Student: What is the target, and where does the binder sit on it?

Tutor: It is a Ryanodine receptor Ryr domain-containing protein from Actinomycetes, possibly just one domain of it. The site is mostly helical, with a short loop, and mixes hydrophobic and charged side chains.

Student: The target sequence is: MDPTHIARVCHEANRAIQIITGDPAVSPSWDDAPRWQRDSAIKGVESALTGARPALMHELWCEEKRAAGWTYGEVKDAEAKTHPCLVPYHELPEEQRVKDRLFVSIVRTLA

The starting nanobody, numbered sequentially along its chain, is: QVQLQESGGGLVQAGGSLRLSCTTSGRTSSISAISWFRQAPGEEREFVGAILVRSGSTYYADSVKGRFTISRDNAKNTFYLQMNSLKTEDTAVYYCAALKLIDDPGGFWLDVYWGQGTQVTVSS

How do they meet?

Tutor: All structures and binding effects here come from computer modelling, not measurement. The binder's framework lies against target T50, G51, R53 and L56, while CDR2 follows a helix from target L56 to A67. CDR3 covers target M57, L60 and W61 and reaches across to S40, K43 and S47. Each candidate is compared with the baseline, the best design so far.

Student: What does L52R/L99F do?

Tutor: Predicted affinity decreases sharply. In the baseline, binder L52 rests against target E59, L60 and E63, and binder L99 grazes target L56. The candidate has no reliable pose, so its contacts are unknown. Arginine might suit the glutamates yet pack poorly on the leucine between them, but either swap could be responsible.

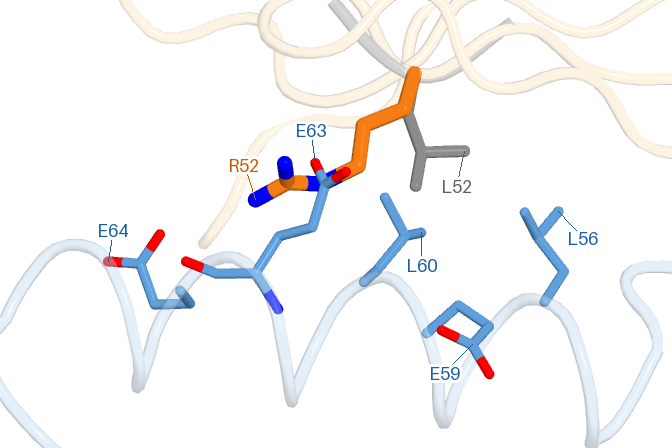
L52R laid onto the baseline pose near target L56, E59, L60, E63 and E64, with the old side chain gray, the new one orange and target residues blue. Dashes in these pictures mark polar contacts in a single prediction; the discussion ignores those that don't recur across predictions.

Student: How about Y59W/L110P?

Tutor: There is a large decrease in predicted affinity, with no dependable pose. Binder Y59 ordinarily touches target E59, while binder L110 meets target M57 and hydrogen-bonds through its backbone to target S47. Proline constrains the backbone and lacks an amide hydrogen, so it may disrupt that bond, though its effect is not isolated.

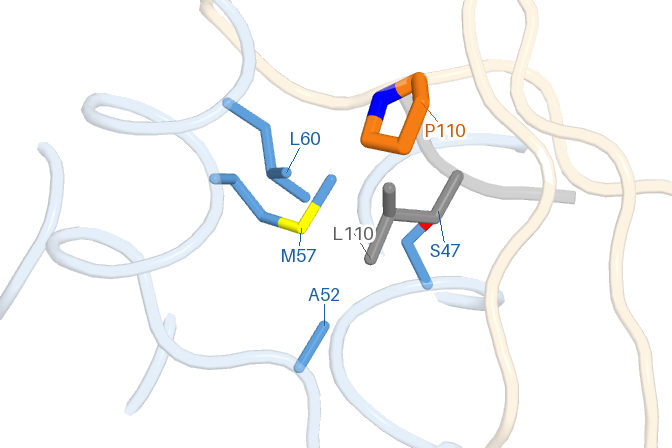
L110P beside target S47, A52, M57 and L60.

Student: And L101F?

Tutor: Predicted affinity is about unchanged, so the baseline stays. Either side chain at this CDR3 position contacts target L60, W61 and E64. The pose shifts, and the binder gains contacts elsewhere with target A52, L60 and A68 while losing others with G51, L56 and E59. These may roughly cancel.

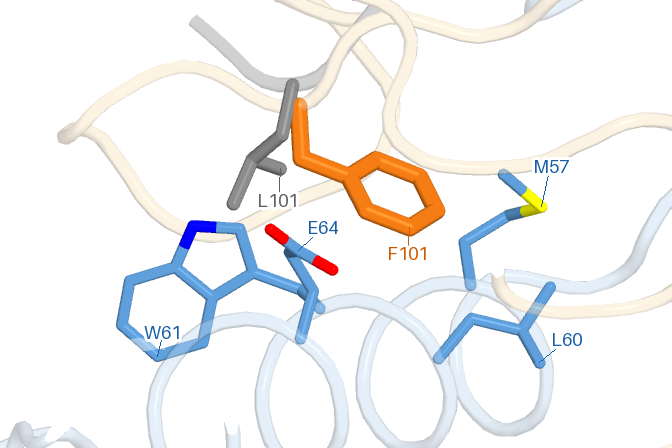
L101F against target M57, L60, W61 and E64, with the old binder laid onto the new pose.

Student: What comes of R54W/L99Y?

Tutor: Predicted affinity decreases steeply. Binder R54 in CDR2 lies against target A67, and binder L99 brushes target L56, but the candidate cannot be placed with confidence. Added bulk could be the trouble, as could removing a positive charge beside an acidic stretch of helix.

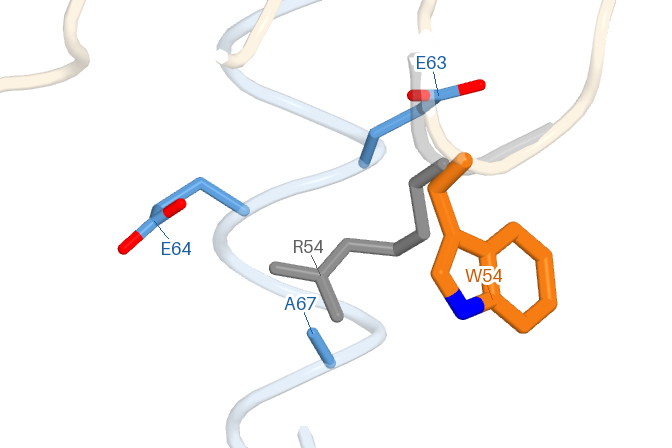
R54W overlaid on the baseline pose near target E63, E64 and A67.

Student: What about S32W, in CDR1?

Tutor: This swap alone greatly decreases predicted affinity. Binder S32 only skims target L60, and no trustworthy pose emerges with tryptophan. A light contact need not mean there is room for a large ring.

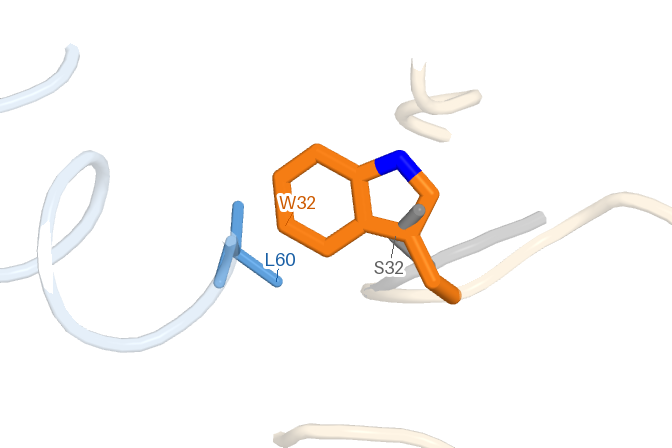
S32W overlaid on the baseline pose beside target L60.

Student: How does G106L fare?

Tutor: Predicted affinity holds roughly steady, and the swap is not kept. Binder G106 in CDR3 makes a backbone hydrogen bond to target S40, whereas leucine leans on target W36. Binder L101 also loses contact with target L60. The new hydrophobic packing seems only to repay what is lost.

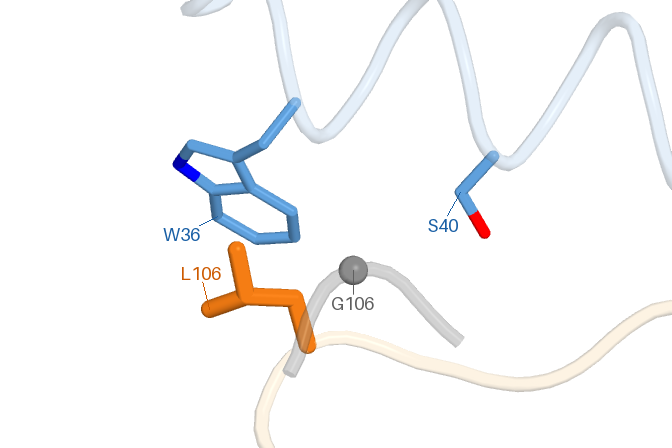
G106L with target W36 and S40.

Student: What happens with V53W?

Tutor: Predicted affinity increases, and this becomes the baseline. Neither side chain at this CDR2 position touches the target steadily. Nearby, binder Y59 gains a hydrogen bond to target E59, while binder L52 loses its contact with that glutamate. The tryptophan may reshape the loop, but the contacts do not clearly explain the gain.

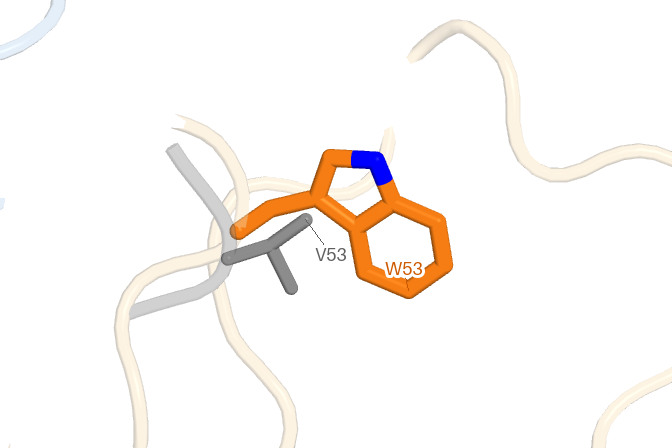
V53W, with no target residue close enough to draw.

Student: With W53 in place, what does W109Q/L110F do?

Tutor: It brings a large decrease in predicted affinity. Binder W109 rests on target S40 and K43; glutamine keeps both, reaches target G44 and hydrogen-bonds to S40. Binder F110 retains the leucine's backbone bond to target S47 and contact with M57, adding packing on target S47, T50 and A52. Binder D111 even gains a salt bridge to target K43. These contacts do not explain the loss, a reminder that more contacts need not make a better design.

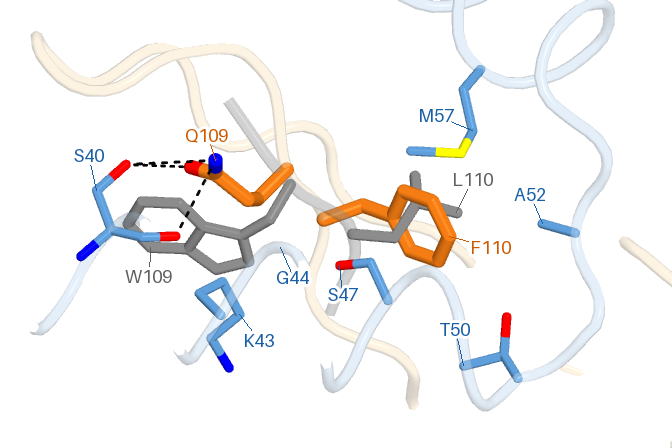
W109Q/L110F among target S40, K43, G44, S47, T50, A52 and M57.

Student: And S32F/G106I?

Tutor: Predicted affinity decreases heavily, and the pose is uncertain. Binder S32 lightly touches target L60 and E64, and binder G106 bonds to target S40. The result fits the idea that position 32 has little room for a ring, though branched isoleucine could also strain a loop built around glycine.

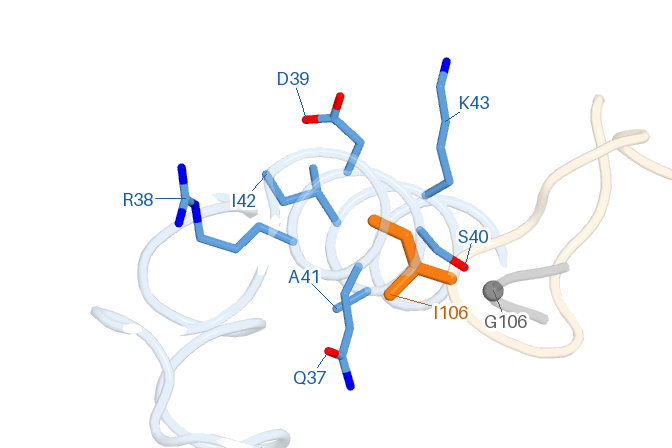
G106I overlaid on the baseline pose beside target Q37 through K43.

Student: What does F108M give?

Tutor: An increase in predicted affinity, so it joins V53W in the baseline. Binder F108 in CDR3 contacts target M57, while methionine reaches both M57 and W61. Binder D103 trades its salt bridge with target K65 for a hydrogen bond to target W61. A flexible chain may fit this surface more easily than a rigid ring.

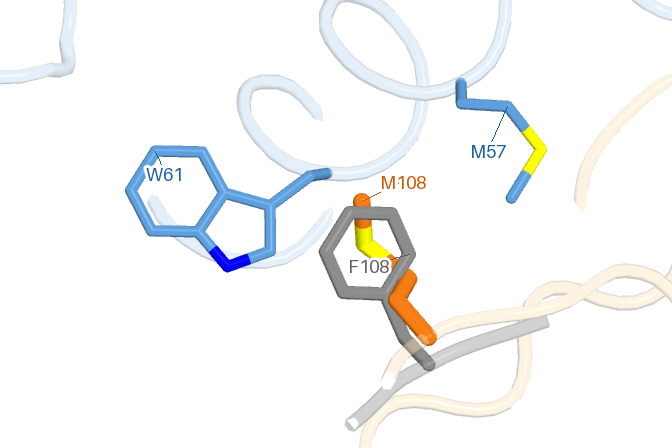
F108M against target M57 and W61.

Student: How does L101F behave on this baseline?

Tutor: Here predicted affinity decreases sharply. Binder L101 covers target M57, L60 and W61; phenylalanine gives up M57 and picks up E64. The pose shifts, and despite new contacts elsewhere, binder S55 loses a hydrogen bond to target E63 and binder L52 leaves target L60. Perhaps the ring cannot settle alongside binder M108 without displacing CDR2.

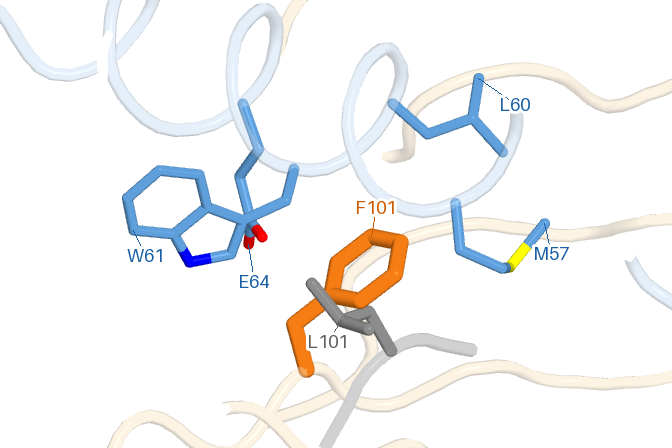
L101F with target M57, L60, W61 and E64.

Student: What about S55K?

Tutor: Predicted affinity decreases. Binder S55 hydrogen-bonds to target E63 through both backbone and side chain. Lysine keeps only the backbone bond and brings its positive charge near target R66, while binder R54 loses target A67. A short hydroxyl apparently serves this glutamate better than a long side chain of opposite charge.

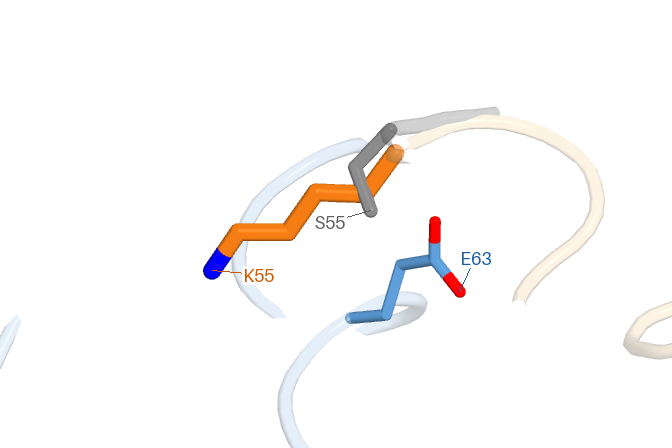
S55K beside target E63.

Student: And L110K?

Tutor: The decrease in predicted affinity is large, and no convincing pose remains. Binder L110 bonds to target S47 and lies against target M57. Lysine could in principle make the same backbone bond, so the likelier cost is putting a charge against a hydrophobic surface.

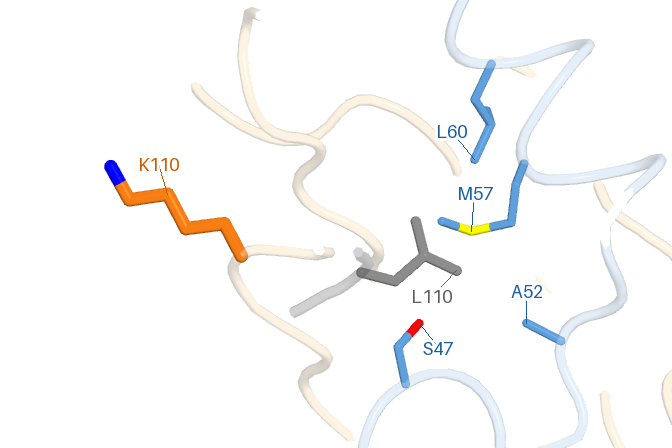
L110K overlaid on the baseline pose near target S47, A52, M57 and L60.

Student: What is the result of L101F/M108N?

Tutor: Predicted affinity increases, and both swaps enter the baseline. Binder F101 keeps the leucine's contacts with target M57, L60 and W61 and adds E64. Where binder M108 presses on target M57 and W61, asparagine only brushes them and target G44. Binder R54 gains a salt bridge to target E64, while hydrogen bonds from binder S32 to target E64 and binder D103 to target W61 disappear. Since L101F alone does so poorly on the same baseline, the smaller N108 may make room for the ring, though no candidate shows M108N by itself.

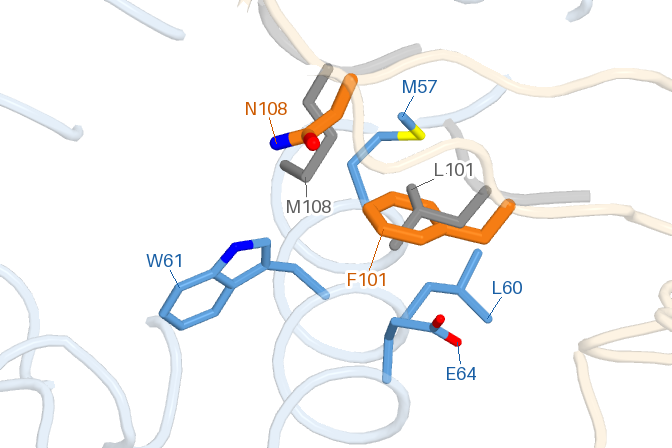
L101F/M108N against target M57, L60, W61 and E64.

Student: From there, what does N108G/V112L do?

Tutor: Predicted affinity decreases greatly, leaving no reliable pose. Binder N108 grazes target G44, M57 and W61, and binder V112 grazes target T50. Such faint contacts explain little; glycine might loosen CDR3, or leucine might crowd it.

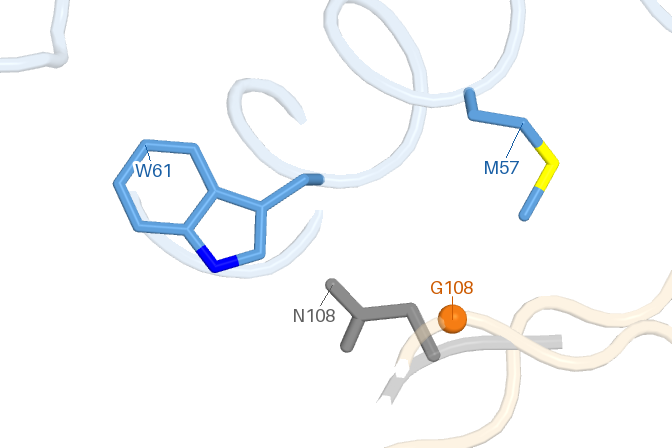
N108G overlaid on the baseline pose near target M57 and W61.

Student: How about L99Y/D104N?

Tutor: That pair steeply decreases predicted affinity. Binder Y99 sits more firmly on target L56 than leucine does, but binder F47 loses its hold on that residue. Binder N104 lacks the aspartate's slight contact with target S40. Tyrosine may displace useful framework packing, although the lost charge could matter too.

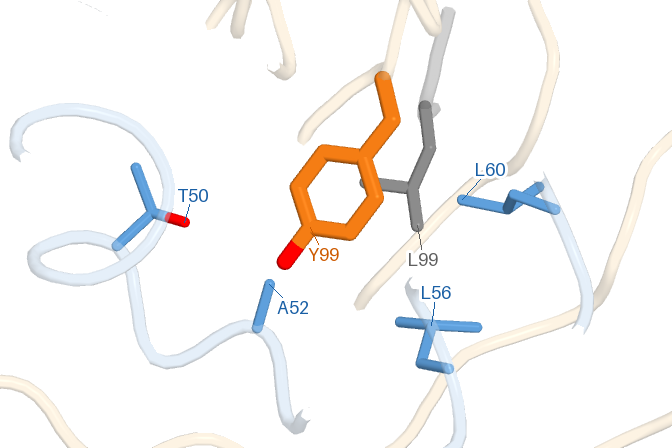
L99Y with target T50, A52, L56 and L60.

Student: What does S55D do?

Tutor: Predicted affinity decreases by a wide margin, and the candidate has no settled pose. The binder's serine can donate a hydrogen bond from its hydroxyl to target E63. Aspartate offers a negative charge instead, which probably repels the glutamate.

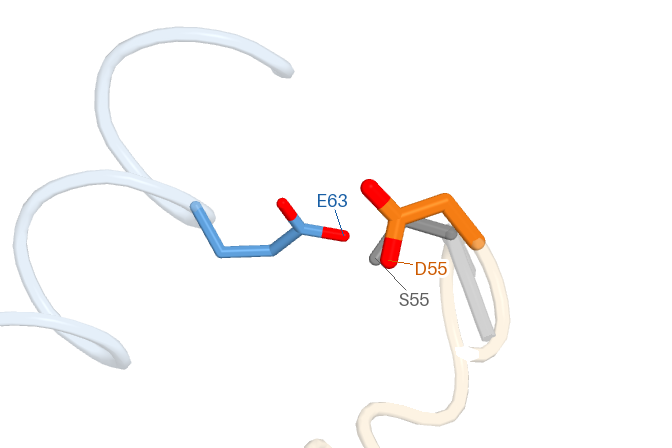
S55D overlaid on the baseline pose beside target E63.

Student: And A33M?

Tutor: It causes a large decrease in predicted affinity. Binder A33 in CDR1 just reaches target L60, and with methionine the binder cannot be placed reliably. As at position 32, space seems limited.

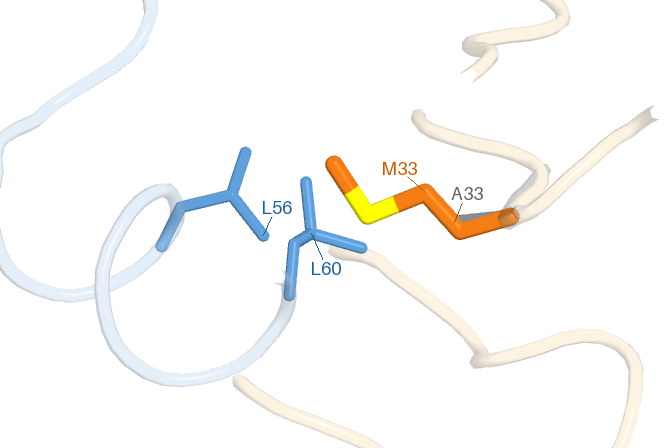
A33M overlaid on the baseline pose near target L56 and L60.

Student: Which design ranks best overall?

Tutor: The one carrying V53W/L101F/F108N relative to the start. Its predicted affinity is far higher, and its interface is modelled with confidence. Its sequence is: QVQLQESGGGLVQAGGSLRLSCTTSGRTSSISAISWFRQAPGEEREFVGAILWRSGSTYYADSVKGRFTISRDNAKNTFYLQMNSLKTEDTAVYYCAALKFIDDPGGNWLDVYWGQGTQVTVSS

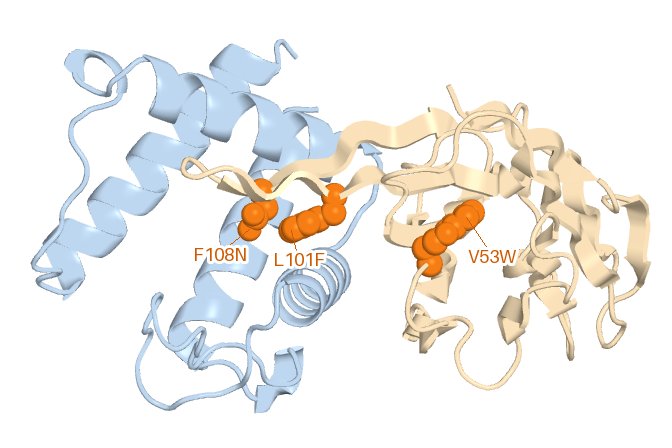
The whole final complex, with the target pale blue, the binder pale orange and the side chains of V53W/L101F/F108N as orange spheres.

Student: So what does this target want from a binder?

Tutor: The predictions favor hydrophobic cover over target M57, L60 and W61, best supplied by binder F101 when paired with the modestly sized N108. They favor keeping binder L110 at target S47 and M57, and binder W109 at target K43. In CDR2, they favor the binder's S55 hydroxyl at target E63, its positive R54 at target E64, its L52 on target L60, and W53, which seems to act indirectly. The framework aromatics F37, F47 and W114 cover the target from T50 to L56.

They disfavor bulk at binder positions 32 and 33, either charge at 55, lysine at 110, and F101 together with M108. Aromatics at 99, glycine at 108 and proline at 110 also look risky, though each appears only alongside another swap.